Mutations in a nanobody directed at the bacterial F0F1 ATP synthase epsilon subunit

The starting design was a 125-residue nanobody, modelled with its CDR3 loop lying along a strand of the bacterial F0F1 ATP synthase subunit epsilon and CDR2 supporting it. All structures and outcomes here were computed, and none was measured in an assay.

Target sequence: MSDFFDLTIYSPEDIIFNNQAVELNATNSVGDFGILPGHTFFSSNIISCNLTFKSKEGTLKKYKVGPGLISVKSDKVIVVLETAENINI

Starting nanobody: EVQLVESGGGLVEAGGSLRLSCVASGLTSRIFLMAWFRQVPGQEREFVSHILWSTGSTYYADSVKGRFTISRDNAKNAMYLQMNELKPDDTAVYYCAARTGPGVYSTSPGFYDFWGQGTQVTVSS

This is the structural model for those sequences.
Amino acid sequence: MSDFFDLTIYSPEDIIFNNQAVELNATNSVGDFGILPGHTFFSSNIISCNLTFKSKEGTLKKYKVGPGLISVKSDKVIVVLETAENINI
Amino acid sequence: EVQLVESGGGLVEAGGSLRLSCVASGLTSRIFLMAWFRQVPGQEREFVSHILWSTGSTYYADSVKGRFTISRDNAKNAMYLQMNELKPDDTAVYYCAARTGPGVYSTSPGFYDFWGQGTQVTVSS
């Protein structure tokens, strides 16, 4: 069914990403975690870390982020970050 | 539900290698993720590596990257950890862990539903 999830990433200044993705990785206070498509429910804090995600086209994106929150409801993933800086490569 | 049994631990000289095995039984068709953790007495369990059961995708802690290799054999319901270039700091009890809920994975011990009893790895200098 779900080869992708819908990913929206907000910063105070902009919508950094709003499209489908196949994977997201970040860090919370107890360790690293990752999101895959799979109709699940998950909520967590995000600490300052390198956040990465891969679009449905396979493009890897990397950001140095400050604290935030992530909410996963079924195949919809919303990330809200206090700061985010693109650090491609 | 799911039972996990580790084997392959032992005493090895620094620079040597060991291969750990974890065999799963019970409701194994529900396994989404399997992992290795390790623990030194008096410390919290430390993430070592995990593998997504359906895809074979792997992830490693920085401290073991390049030296340890996680793998699986779906036909045997088994996971392996090949540990090369072992160091005294790798001395610990190694635990096999599994999670059955899809869609999210984590390096946190609290994210895993089932645990083995552990196997001791001791690396002498």

Numbering is sequential along each chain and follows no antibody scheme. CDR3 paired with the target through main-chain hydrogen bonds, from binder G103, Y105 and T107 to target L36, G34 and D32, respectively. Binder V104 rested against target I35 and F42, and binder F111 also met F42. Binder Y105 lay over target G34 and L36 and hydrogen-bonded to target E23 and N25. The hydroxyls of binder S106 and T107 bonded to the backbone of target D32, with S106 also touching target F33, and the backbone of binder P102 bonded to target T40. In CDR2, L52 leaned on target L36 and Y59 hydrogen-bonded to target D32.

Each mutant was built from, and compared with, the best design so far, called the incumbent. All mutations were in the binder.

G103R decreased predicted affinity. The glycine had paired its backbone with target L36, whereas the arginine mutant could not be placed reliably on the target. A main chain that approaches this closely may leave little room for a long side chain. The starting design remained the incumbent.

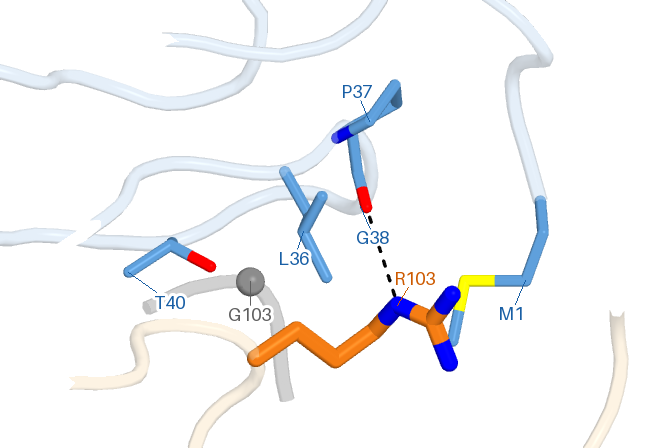
G103R is shown with the old residue in gray, the new one in orange, and target residues, including L36, P37, G38 and T40, in blue. These views use one predicted model apiece and draw its polar contacts as dashes; the text counts only contacts that most of the models share.

T107F was predicted to destabilize the complex and was dropped. Threonine had held target D32 through its main chain, its hydroxyl and close packing, and with phenylalanine no dependable arrangement emerged. An aromatic ring cannot supply the hydroxyl's hydrogen bond, and its bulk may also have disturbed the strand pairing.

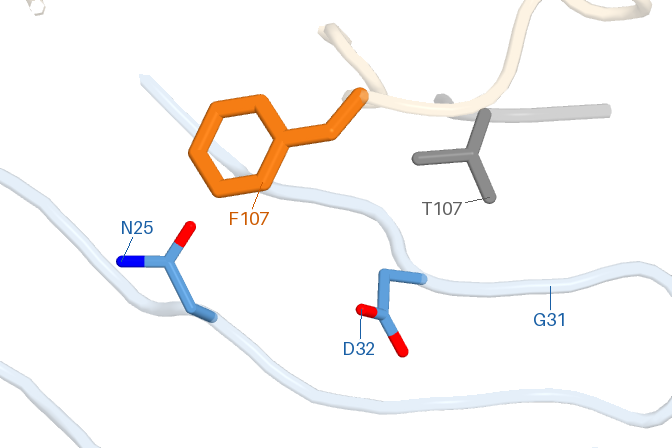
T107F is shown with target N25, G31 and D32.

S106M left predicted affinity about the same. Methionine gave up the serine's bond to the backbone of target D32, kept contact with target F33 and reached target F42, while binder F111 lost its own contact with F42. The gains and losses plausibly cancelled, and the incumbent kept its serine.

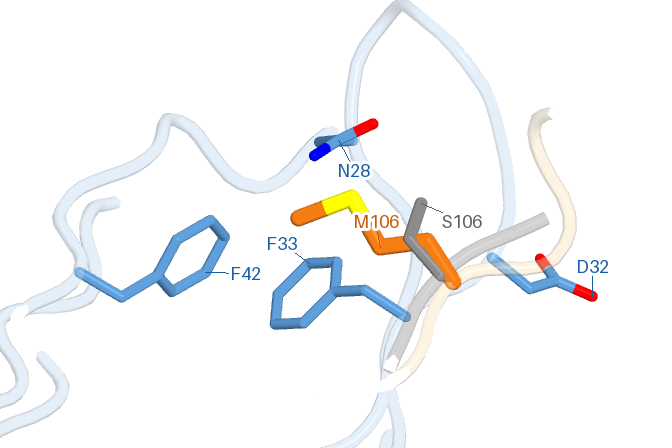
S106M is shown with target N28, D32, F33 and F42.

The double mutation R30S/G101A increased predicted affinity. Neither position 30 in CDR1 nor position 101 in CDR3 touched the target consistently, before or after, so the contacts do not explain the gain. Alanine may have stiffened CDR3, but the effects of the two mutations were not separated. Both were carried forward in the new incumbent.

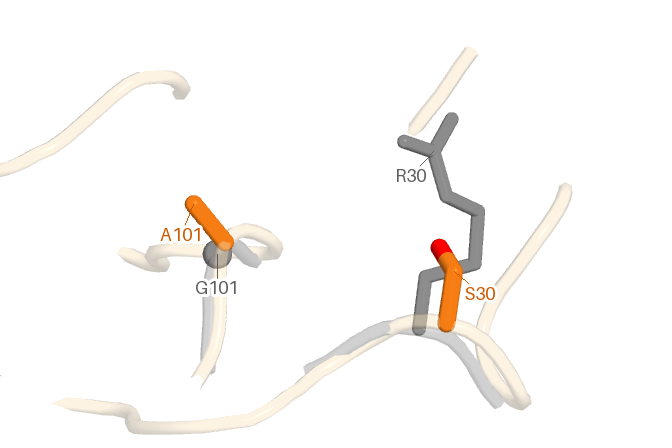
R30S/G101A is shown, with no target residue near enough to draw.

With L52Y, predicted affinity fell sharply. Leucine had made a nonpolar contact with target L36, and the tyrosine mutant had no well-defined position on the target. Binder G103 and Y105 also converged on L36, so the larger ring may have crowded an already occupied site. Leucine was retained.

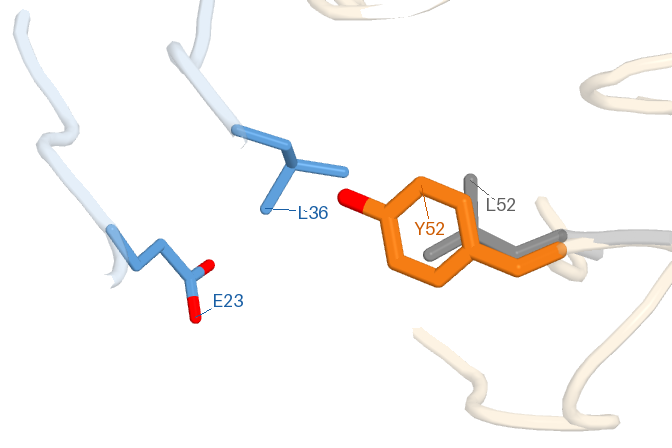
L52Y is shown beside target E23 and L36.

V104D was predicted to destabilize the complex greatly and was not kept. Valine had sat on the hydrophobic patch formed by target I35 and F42, and with aspartate the binding geometry became uncertain. The likely cost was that of stripping water from a carboxylate against a surface that offered no compensating charge.

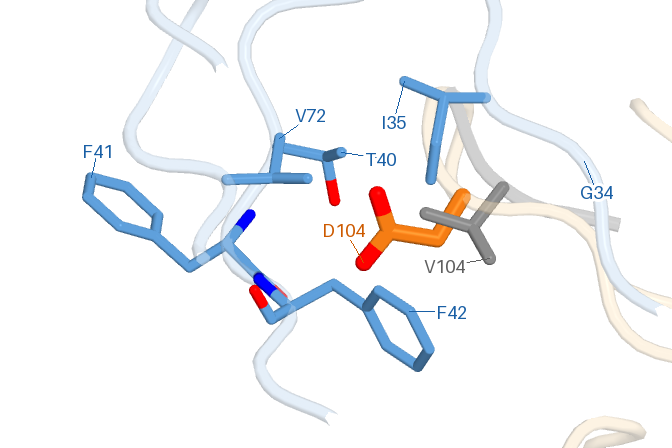
V104D, laid onto the earlier design's pose, is shown with target G34, I35, T40, F41, F42 and V72.

G103M produced a large decrease in predicted affinity. The glycine's main-chain bond to target L36 gave way to a model too uncertain to read. Since neutral methionine and charged arginine were both unfavorable, the problem was probably side-chain bulk, or the loss of a backbone conformation that glycine adopts easily. Glycine stayed.

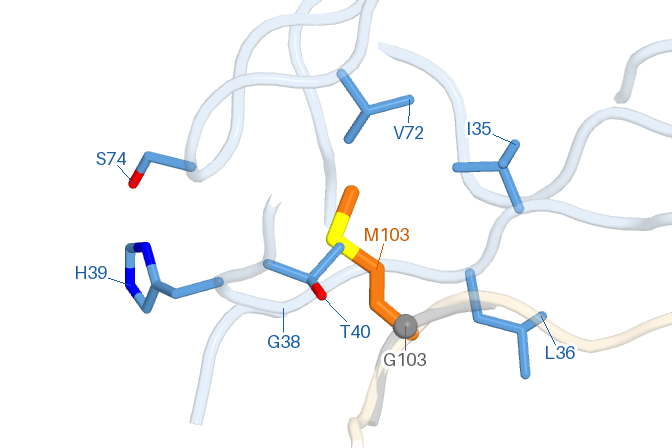
G103M is shown among target residues including I35, L36, G38, H39 and T40.

For P102L/F111I, predicted affinity dropped steeply, and the pair was discarded. The proline backbone had bonded to target T40, and the phenylalanine had lain against target F42. No trustworthy placement was found for the mutant. Losing the proline's rigidity or the ring's reach could each have unsettled CDR3, and neither mutation was tested alone.

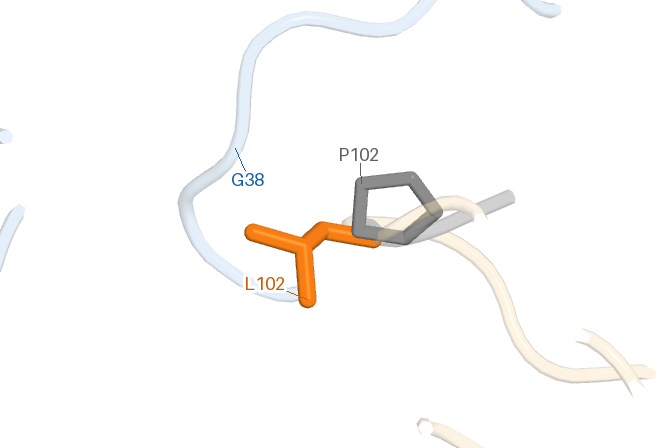
P102L is shown next to target G38.

S106D strongly decreased predicted affinity, leaving the incumbent unchanged. In the incumbent, the serine's contact was its hydrogen bond to the backbone of target D32, while the aspartate mutant did not settle into a clear complex. Methionine had given up that bond at no net cost, so the likelier cause was a negative charge placed beside the target's acidic D32 and nonpolar F33.

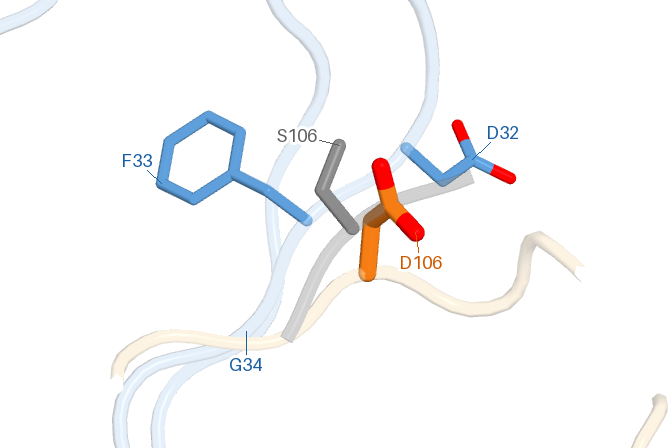
S106D is shown with target D32, F33 and G34.

T107D was predicted to destabilize the complex severely and was set aside. Threonine had been hydrogen-bonded to and nestled against target D32, but the contacts of aspartate could not be established. Aspartate is close to threonine in size, which suggests that the missing hydroxyl, repulsion from D32 or both mattered more here than bulk.

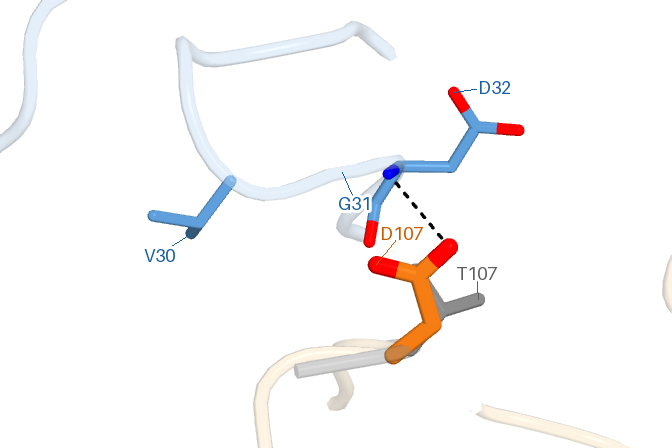
T107D is shown with target V30, G31 and D32.

L52P lowered predicted affinity and was not adopted. The leucine's contact with target L36 disappeared, and proline made no lasting contact in its place. The lost nonpolar packing probably accounted for the decrease, although proline may also have strained the CDR2 backbone.

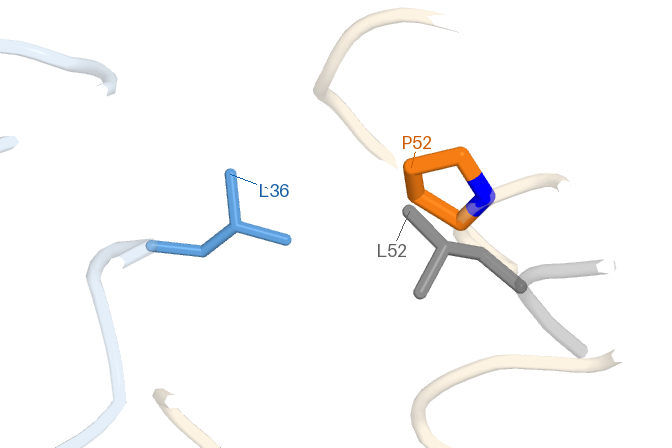
L52P is shown with target L36.

L52G also decreased predicted affinity, so leucine remained. Glycine had no side chain with which to reach target L36 and found no other partner. Taken with the tyrosine and proline mutants, this suggested that position 52 needed a side chain long enough to meet L36 but compact enough to fit beside CDR3.

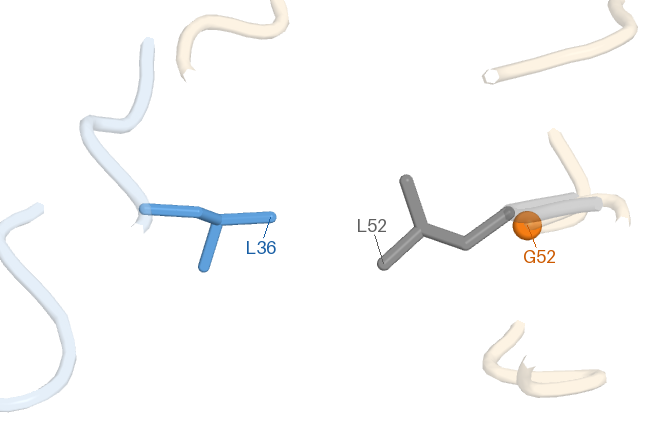
L52G is shown with target L36.

W53V made no appreciable difference to predicted affinity. Although it lay next to binder L52 in CDR2, neither tryptophan nor valine engaged the target persistently. The large ring therefore appeared to contribute little to the interface, and the mutation was not carried forward.

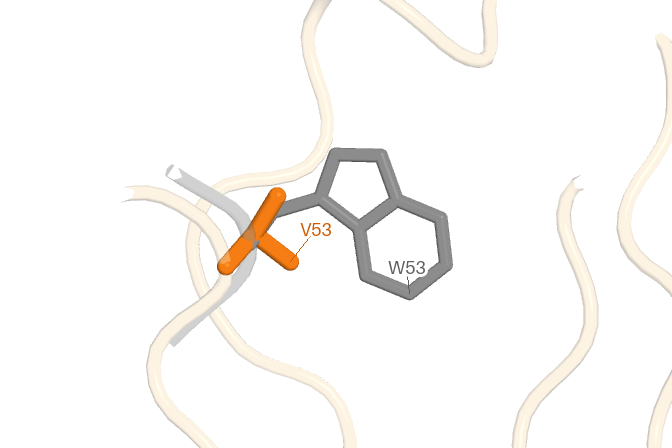
W53V is shown, with no target residue close enough to appear.

S106N/T107R caused a large loss of predicted affinity and was rejected. Both original hydroxyls had bonded to the backbone of target D32, and the mutant's position on the target was unresolved. Arginine might seem a natural partner for that aspartate, but the existing bonds went to its main chain, which a short side chain probably serves better. The asparagine may also have contributed, as the two were changed together.

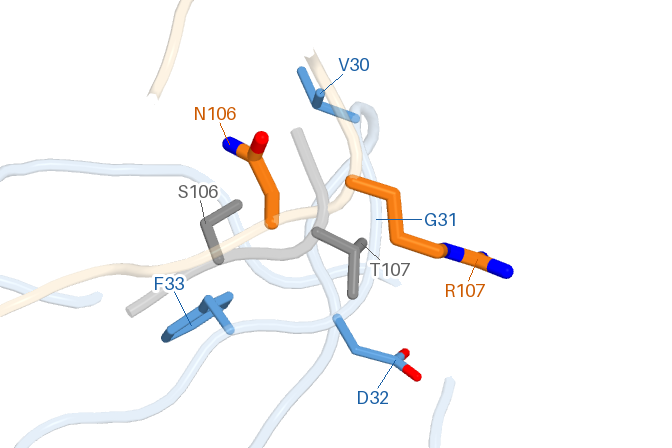
S106N/T107R is shown with target V30, G31, D32 and F33.

S108W was predicted to stabilize the complex. In the incumbent, serine touched target V30, and tryptophan kept that partner without adding another. The broad indole ring presumably covered the nonpolar valine more fully than a small polar side chain could. The incumbent became R30S/G101A/S108W.

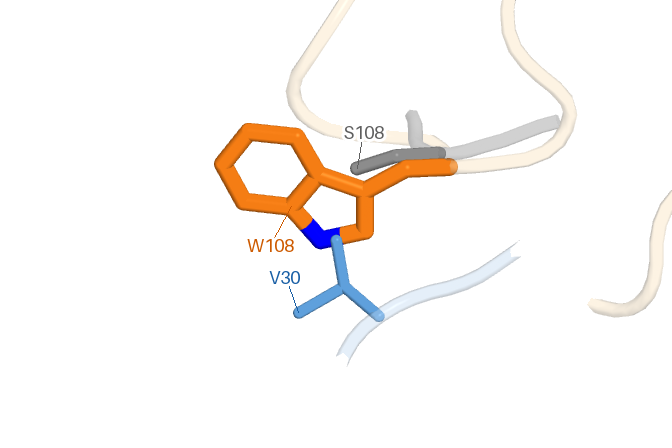
S108W is shown beside target V30.

With V104H/T107R, predicted affinity decreased greatly, and neither mutation was kept. Valine had contacted target I35 and F42, and threonine had bonded to the backbone of target D32. The mutant yielded no credible binding arrangement. Histidine brought a larger, polar group to the hydrophobic patch, and arginine again removed the hydroxyl at 107, so either could have been responsible.

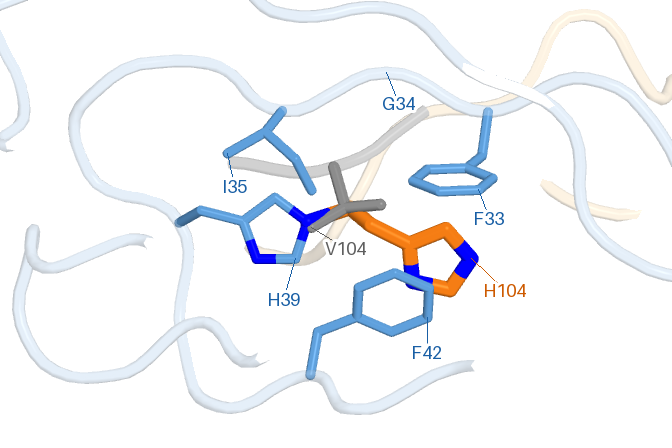
V104H is shown with target F33, G34, I35, H39 and F42.

S106A raised predicted affinity and was accepted. Alanine lost the hydrogen bond to the backbone of target D32 and rested against target F33, while binder W108 gained contacts with target N28, G31 and F33. A small nonpolar residue may have suited F33 and let the tryptophan settle more closely. Methionine had brought no gain here, but it was larger and was tested before W108 was present.

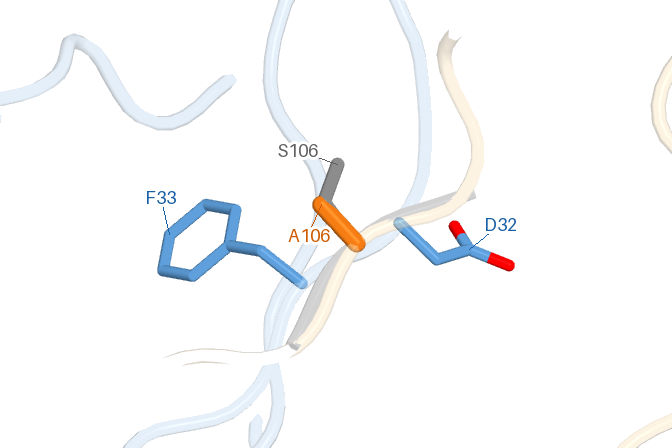
S106A is shown with target D32 and F33.

The best design overall was R30S/G101A/S106A/S108W, with a confidently modelled interface and a predicted affinity far above that of the start.

Final nanobody: EVQLVESGGGLVEAGGSLRLSCVASGLTSSIFLMAWFRQVPGQEREFVSHILWSTGSTYYADSVKGRFTISRDNAKNAMYLQMNELKPDDTAVYYCAARTAPGVYATWPGFYDFWGQGTQVTVSS

The original main-chain pairing was preserved. Binder W108 lay against target N28, V30, G31, F33 and F42, and binder F32 in CDR1 joined the packing around target L36. Binder F111 was no longer among the contacting residues.

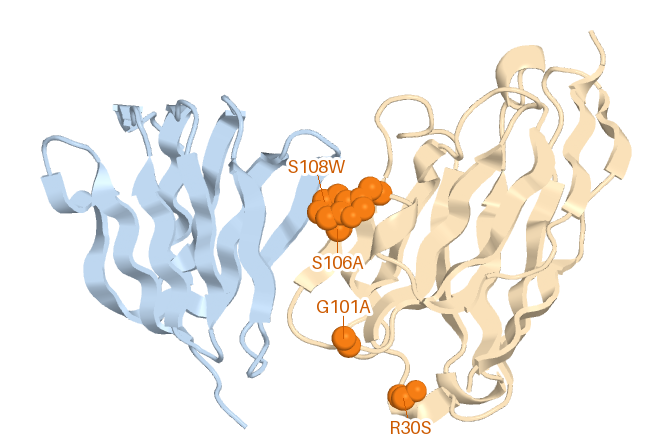
The whole final complex is shown with the target in pale blue, the binder in pale orange and the side chains that differ from the start as orange spheres.

For this target, the predictions favor a CDR3 that pairs its backbone with the strand from target D32 to L36 and covers the neighboring nonpolar surface. On the binder, that means glycine at 103, a compact hydrophobic residue such as valine at 104, threonine at 107 and a medium-sized aliphatic residue such as leucine at 52. They also favor a large aromatic side chain at 108, over target V30 and F33, together with a small nonpolar one at 106. Binder Y59 and Y105 supplied hydrogen bonds in both the starting and final models but were never varied. P102 and F111 were changed only together, so retaining both is the cautious choice, and the support for S30 and A101 likewise applies only to the pair.

The predictions disfavor long side chains at binder position 103, aspartate at 104, 106 or 107, bulky replacements for T107, and residues at 52 that either outgrow leucine or fall short of target L36.